Fitting a nanobody to lactoylglutathione lyase

This site on lactoylglutathione lyase posed a mixed chemical problem. Its strands offered aromatic and aliphatic side chains to cover, but also polar backbone groups that needed hydrogen-bond partners once water was displaced, while the nearby loops carried charges.

The target sequence was: MVLDHIGFNVSDFPASKAFYLQALAPLGIVVAAEGDGWVMFGRPGKPQFWIGSFGGVPGPIHIAFAADNREKVRQFHEAALAAGGKDNGPPGLREHYHPNYYGAFVIGPDGHNIEAVCHAPPA

The starting binder, a nanobody, was: QLQLVESGGGLVQAGGSLRLSCTASGSAVLMGWFRQGPGKEREFVAVIDVAKGKTYYVDSVKGRFTISRDNAKNTLYLQMNSLKSEDTAVYYCAAFPVRGGWIKDYWGKGTRVTVSS

The two are predicted to dock like this:
């Protein structure tokens, strides 16, 4: 089953919105729709990632966002750290997954492990 | 499993009106309408916060479209007035229930609106 989108509640909505807006911008992910206490992120015209403040917060999860190339993975990591995330794995190969797995990991709000990953070989 | 059934689409002349309906089989925290025009990506149209009744619109439809909900019938409406050719699209009903902190999303199959000049 191909994951088309995902959504969850957050404990501090302004902080979470600010974090994801900054961290995901290098990946071309922007606000598609928003209101008081909720936002839908995605590529222009296609919402794919929701956060809200409708009560209840899931325990820590892992989410990996696809990056077009290795530079976008590095840009994600830099932006996510600047947004207040904690480093959880700098940009680099993770060959135990497969030879071209290039990923970076940041712990974001609510303890979520946020990753950007590129599977394409270097140019 | 939340199911959504849209109706009310059709052909209408510019300046005309249509009312879209969407019947849901369950509850959600947000419900709304999205649309996909010819050769375009799907876009946000309107959302209602079910508990608070607050409504949100994309700028291009403000003052012309009204989202509303009949709680007793669990039915979402989109009243579309002063229709323009750029409003031609397939309109999708969407519902966003929450379970265990997760925001789920459910979509109808869509209803076609064609605005002729």
């Amino acid at each position: 089953m191909v994951l088309d989108h995902i959504g969850f509640n957050v404990s501090d909505f302004p902080a979470s919105k600010a974090f994801y807006l900054q961290a995901l911008a290098p990946l071309g992910i922007v606000v598609a729709a928003e209101g008081d206490g909720w936002v839908m992120f995605g590529r222009p015209g296609k919402p794919q990632f929701w956060i809200g403040s409708f009560g209840g917060v899931p325990g820590p999860i892992h989410i990996a966002f696809a990056a077009d190339n290795r530079e976008k993975v590095r840009q994600f990591h830099e932006a996510a750290l600047a947004a207040g995330g904690k480093d959880n794995g700098p940009p680099g190969l993770r060959e135990h997954y497969h030879p071209n797995y290039y990923g970076a990991f940041v712990i974001g709000p609510d303890g979520h492990n946020i990753e950007a990953v590129c599977h394409a070989p270097p140019a | 499993q939340l199911q959504l059934v849209e109706s009310g689409g059709g052909l209408v002349q510019a300046g005309g009106s249509l009312r879209l309906s969407c019947t849901a089989s369950g509850s959600a925290v947000l419900m709304g309408w999205f649309r996909q025009g010819p050769g375009k990506e799907r876009e946000f149209v309107a959302v209602i916060d079910v508990a608070k009744g607050k409504t949100y619109y994309v700028d291009s439809v403000k003052g012309r479209f009204t989202i509303s909900r009949d709680n007793a019938k669990n039915t979402l409406y989109l009243q579309m007035n002063s229709l323009k050719s750029e409003d031609t699209a397939v309109y999708y009903c969407a519902a966003f229930p929450v379970r265990g902190g997760w925001i789920k999303d459910y979509w109808g199959k869509g209803t076609r609106v064609t605005v002729s000049s």

Structures and outcomes alike came from computation, so every verdict here reflects a predicted interface and not a measured affinity. Residues are numbered sequentially along each chain, without an antibody numbering scheme. Each mutant of the binder was compared with the parent sequence, meaning the best design up to that point.

Of the starting sequence and the L30F/I103N mutant, the better predicted binder was the starting sequence, by far. Binder L30 had rested against target W38 and F54, while binder I103 had paired its backbone with target G7 and packed against G7, F8 and I51. The mutant could not be placed reliably. A bulkier ring or a polar amide could each have disturbed this packing.

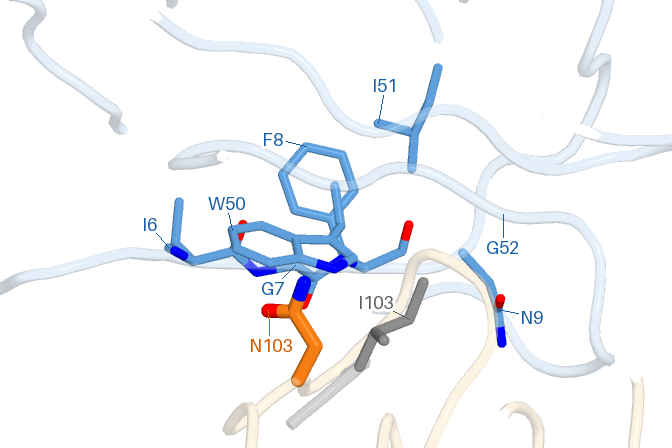
I103N is shown with the mutant laid onto the parent's pose, the old side chain gray, the new one orange, and target residues including G7, F8 and I51 blue. Throughout, dashed lines are the polar contacts of just the one model drawn; a bond that most other predictions lack is treated as absent in the text.

Modeling suggested that, upon V47T/F96I, the binder lost much of its affinity. Binder V47 had touched target W38, and binder F96 had lain against target M40 and W50. No dependable binding arrangement emerged. Adding a hydroxyl and removing an aromatic ring may both have suited these greasy partners poorly, though the effects were not separated.

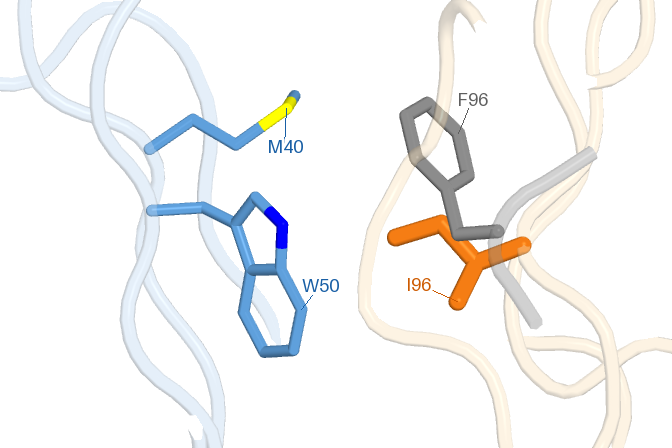
F96I is shown with target M40 and W50.

Following W102L, the complex was predicted to be less stable. The binder's tryptophan had spanned target I6, F8, P58 and I61, whereas leucine reached only P58. In this parent, the broad indole apparently supplied useful hydrophobic coverage.

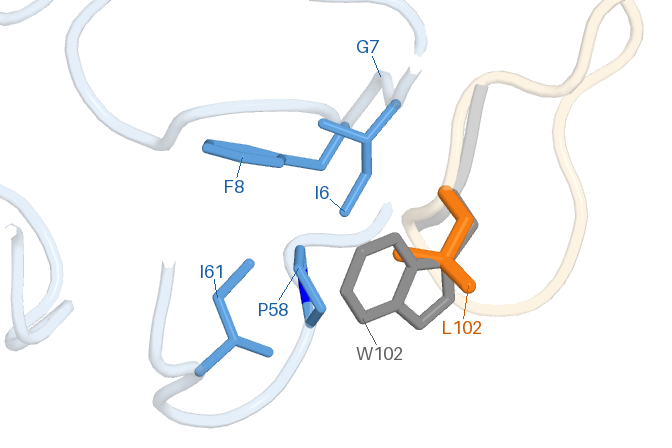
W102L is shown with target I6, F8, P58 and I61.

The predicted effect of P97V/D105S was stronger binding, and this mutant became the parent sequence. Neither residue at binder position 97 made lasting contact with the target, and S105 kept the aspartate's hydrogen bond and packing with target H5. Nearby, binder I103 exchanged contact with target I51 for W50 and F54. Removing a rigid proline or a charge may have let the loop settle differently, but neither mutation could be credited alone.

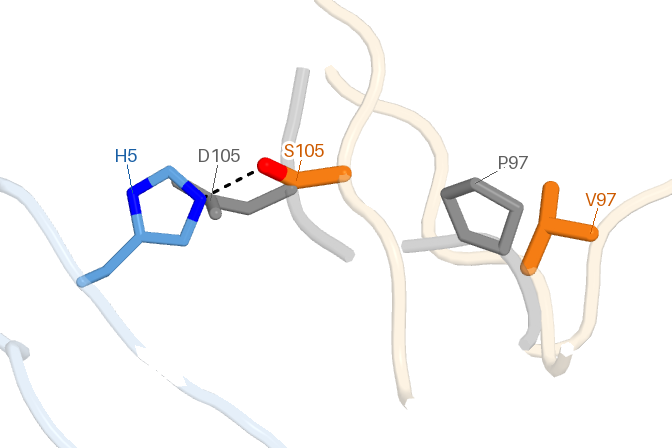
P97V/D105S is shown with target H5.

Between this parent and its Y56N/S105W mutant, the prediction strongly favored the parent. Binder Y56 had covered target G35 and W38 and hydrogen-bonded to the D36 backbone, while binder S105 had engaged target H5. The mutant's placement was uncertain. Asparagine may have lacked the tyrosine's reach, or tryptophan may have been too bulky beside the histidine.

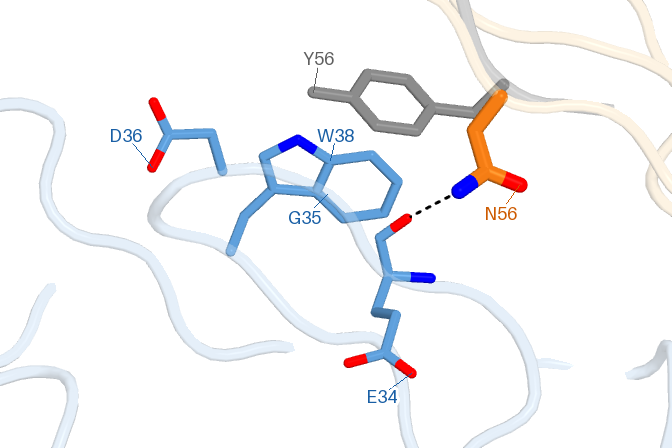
Y56N is shown with target G35, D36 and W38.

Modeling indicated that the binder gained affinity upon S105G, which was carried forward. Glycine gave up the hydrogen bond to target H5 and only grazed H5 and W50. However, binder W107 now met H5, binder I103 gained a backbone hydrogen bond to W50, and binder E41 formed a salt bridge with target K46. The serine's hydrogen bond thus seemed dispensable.

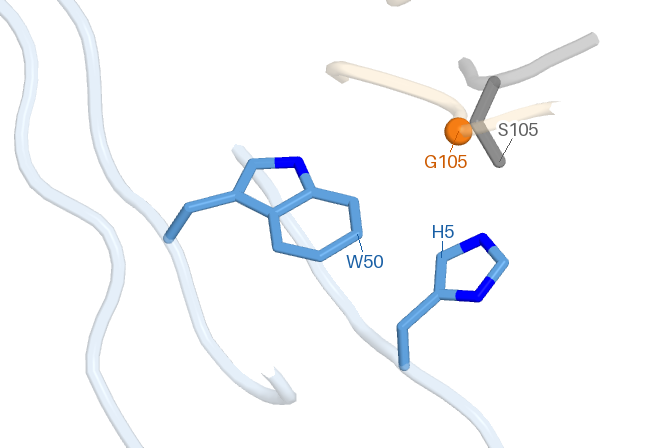
S105G is shown with target H5 and W50.

After I103L, the modeled complex was less stable. Leucine kept the backbone pairing with target G7 and touched I51, but lost both packing and a backbone hydrogen bond with W50. The salt bridge from binder E41 to target K46 also disappeared. Because the two side chains are isomers, the position of the branch probably mattered more than hydrophobicity.

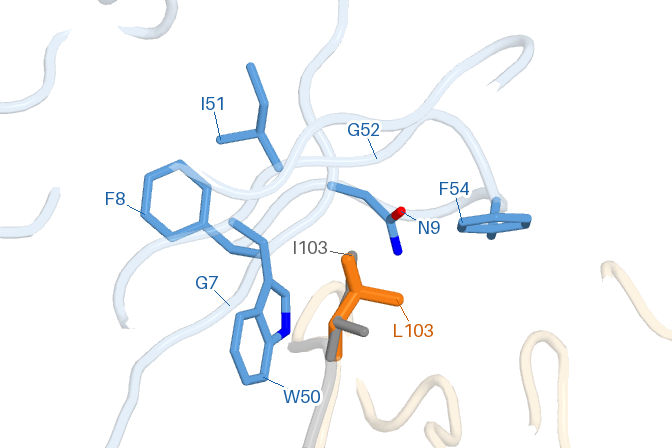
I103L is shown with target G7, F8, W50 and I51.

The expected effect of G105L was tighter binding, and this mutant became the parent sequence. Leucine packed against target H5 and W50, which glycine had scarcely reached. That nonpolar contact apparently outweighed the loss of contacts from binder E41, E43 and W107 to target K46, G45 and H5, respectively. The earlier gain with glycine had therefore not meant that this position needed to be small.

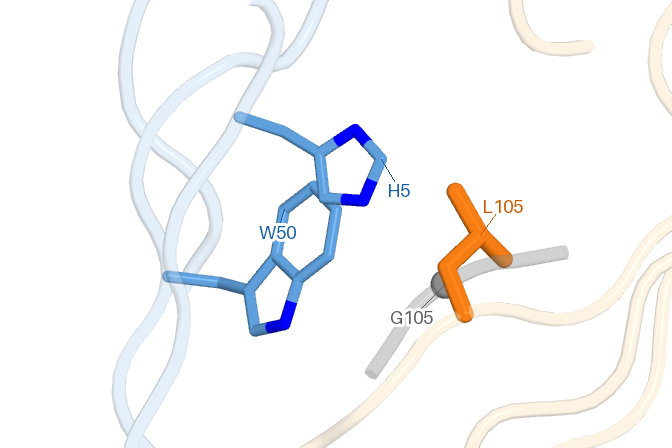
G105L is shown with target H5 and W50.

Of the parent sequence and the L30V/W102V mutant, the parent was predicted to bind far better. Binder L30 had contacted target W38 and F54, and binder W102 had covered target I6, F8, P58 and I61. No trustworthy arrangement was found for the mutant, perhaps because shrinking both side chains removed too much hydrophobic surface.

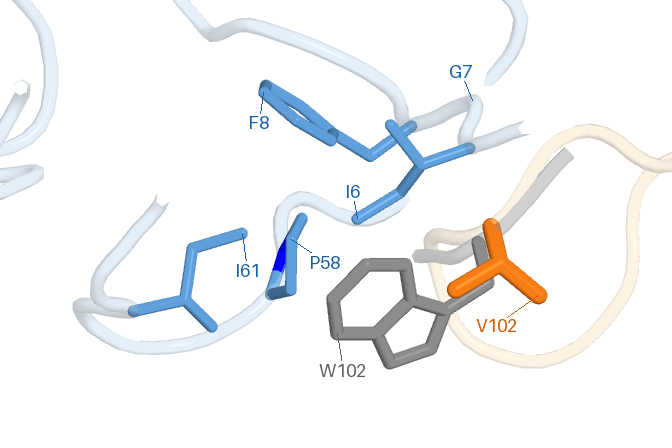
W102V is shown with target I6, F8, P58 and I61.

Modeling suggested that, when W102L was made in the current parent, the binder roughly retained its affinity. The parent sequence was kept. Leucine again touched only target P58 and lost I6, F8 and I61, so these contacts did not explain why the earlier penalty had gone. The cost of a mutation evidently could depend on the surrounding sequence.

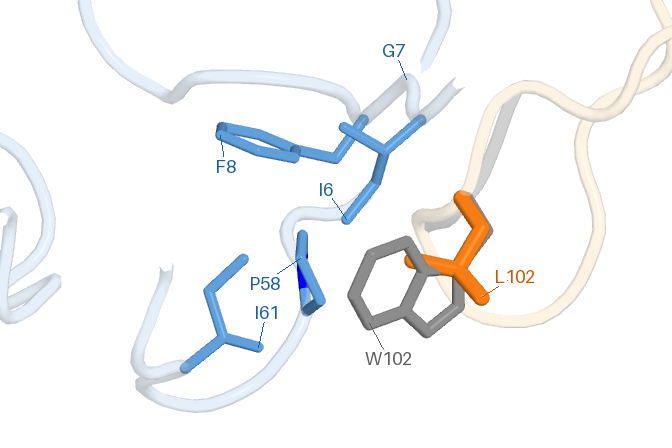
W102L is shown beside target I6, G7, F8, P58 and I61.

Following V98S, the complex was computed to be more stable, and the mutation was retained. Valine had leaned on target F54, whereas serine hydrogen-bonded to target N9. Binder K54 also gained a salt bridge with target D36. A small hydroxyl-bearing side chain plausibly suited the asparagine's amide well enough to repay the lost packing.

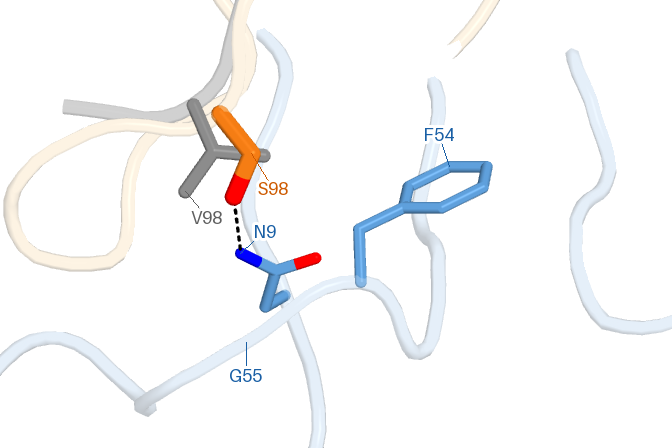
V98S is shown with target N9, F54 and G55.

The predicted effect of S98R was weaker binding. Arginine lay along target F54 and G55 and hydrogen-bonded to their backbones, but the bond to N9 was gone. The new contacts may not have compensated for that loss and for restraining a long, flexible side chain.

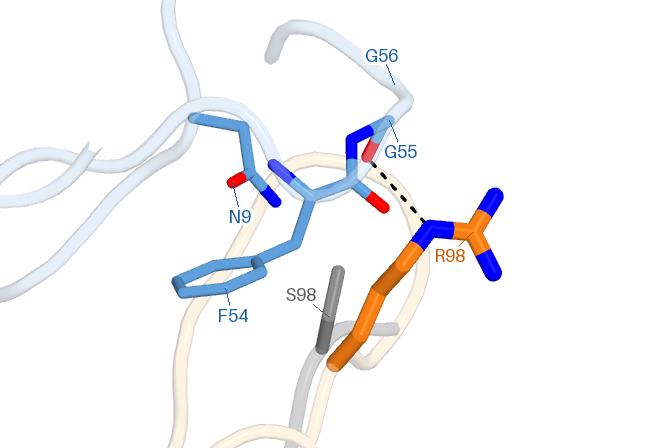
S98R is shown with target N9, F54, G55 and G56.

Between the parent sequence and the L30W mutant, the parent was much the better binder in the prediction. Tryptophan still touched target W38 but traded F54 for M40, and binder K54 lost its salt bridge with target D36. Leucine seemed to fit between the target's aromatic rings in a way that the larger indole could not.

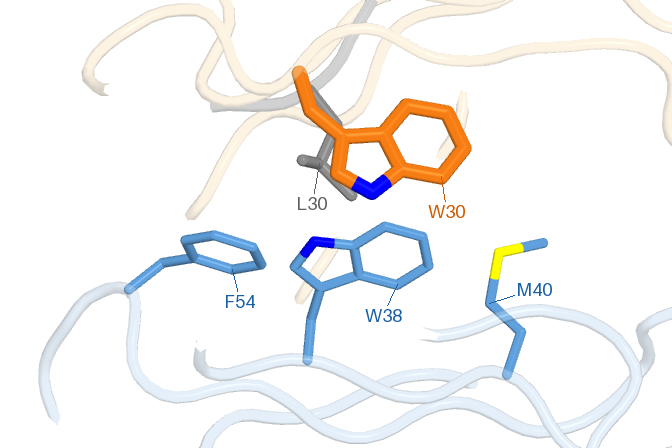
L30W is shown with target W38, M40 and F54.

Modeling pointed to a large loss of affinity upon I103W. Tryptophan kept the pairing with target G7, reached W38 and G52, and hydrogen-bonded to N9, but lost the backbone hydrogen bond to W50. Elsewhere, binder F44 stopped packing against target G45, and the salt bridge from binder K54 broke. Despite its wider reach, the ring may have pushed other parts of the interface out of place.

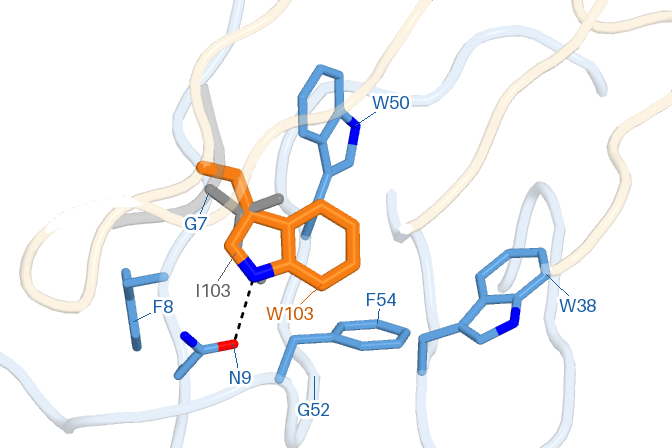
I103W is shown with target G7, N9, W38, W50 and G52.

With I103M, the complex was predicted to be less stable. Methionine preserved the backbone hydrogen bonds to target G7 and W50 and touched G52 instead of I51, while binder S98 gained a hydrogen bond to the target F54 backbone. These modest changes did not clearly explain the result, although isoleucine's stiffer, branched shape may have held the backbone pairing better.

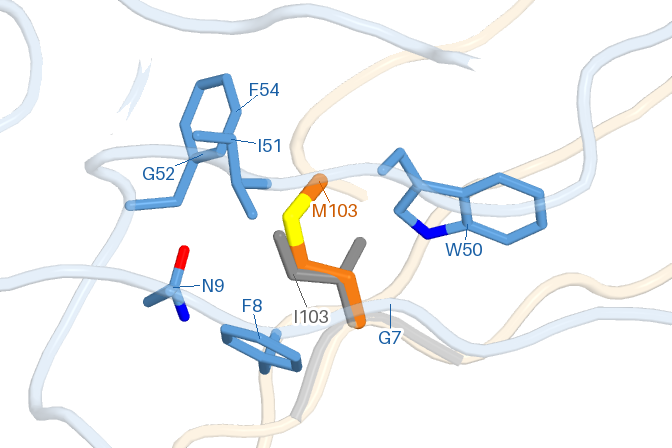
I103M is shown with target G7, W50, I51 and G52.

The expected effect of S98P/I103L was weaker binding, so the parent sequence stood. Proline lost the hydrogen bond to target N9 and only brushed N9 and F54. Leucine kept the backbone bonds but did not reach target I51. Packing between binder F44 and target G45 was also lost, as was the binder K54 salt bridge. Either mutation could have contributed.

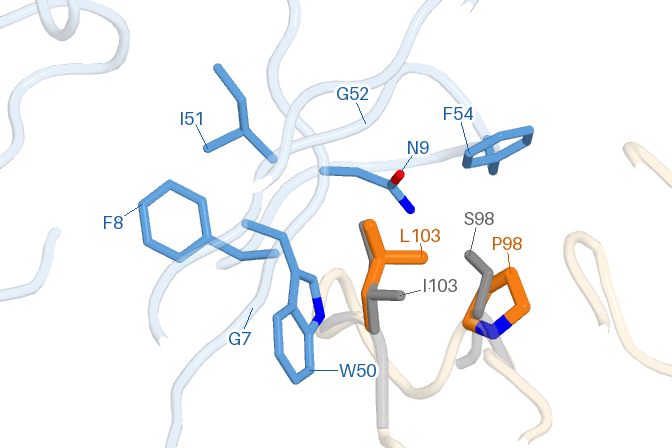
S98P/I103L is shown with target G7, N9, I51 and F54.

The best design overall carried P97V/V98S/D105L relative to the start. It was predicted to bind far better than the starting nanobody, and its interface was modeled with confidence.

Its sequence was: QLQLVESGGGLVQAGGSLRLSCTASGSAVLMGWFRQGPGKEREFVAVIDVAKGKTYYVDSVKGRFTISRDNAKNTLYLQMNSLKSEDTAVYYCAAFVSRGGWIKLYWGKGTRVTVSS

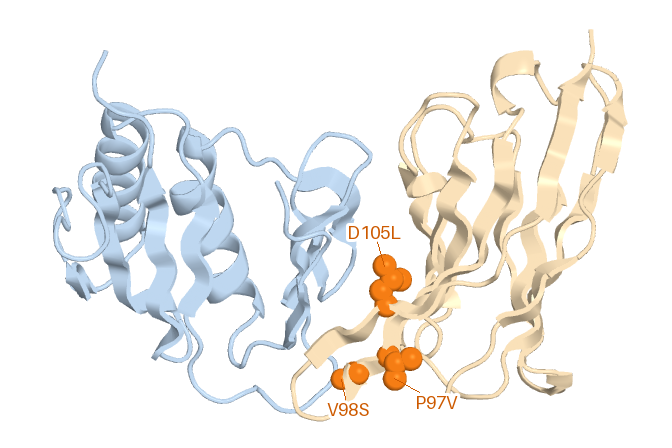
The whole final complex is shown with the target pale blue, the binder pale orange, and the side chains that differ from the start as orange spheres.

Taken together, the predictions favored a binder loop that paired its backbone with a target strand, G101 with target N9 and I103 with target G7, surrounded by well-fitted side chains. Isoleucine was preferred at 103 over leucine, methionine and tryptophan. Position 105 did best with leucine against target H5 and W50, and position 98 with a small polar serine bonded to target N9. Binder W102 covered target I6, F8, P58 and I61, although leucine was tolerated there in one background. Binder V97 was never tested alone.

Beyond that loop, the favored design placed nonpolar L30, V47 and F96 against the target surface formed by W38, M40, W50 and F54. Binder Y56 combined ring packing with a hydrogen bond to the backbone of target D36, whose charge was met by binder K52 and K54. Of these binder positions, only 30 was mutated by itself. The predictions argued most clearly against tryptophan at 30 or 103, and also against arginine at 98 and paired mutations that shrank the hydrophobic contact residues or made them polar. They favored side chains of matching shape over those that simply touched more of the target.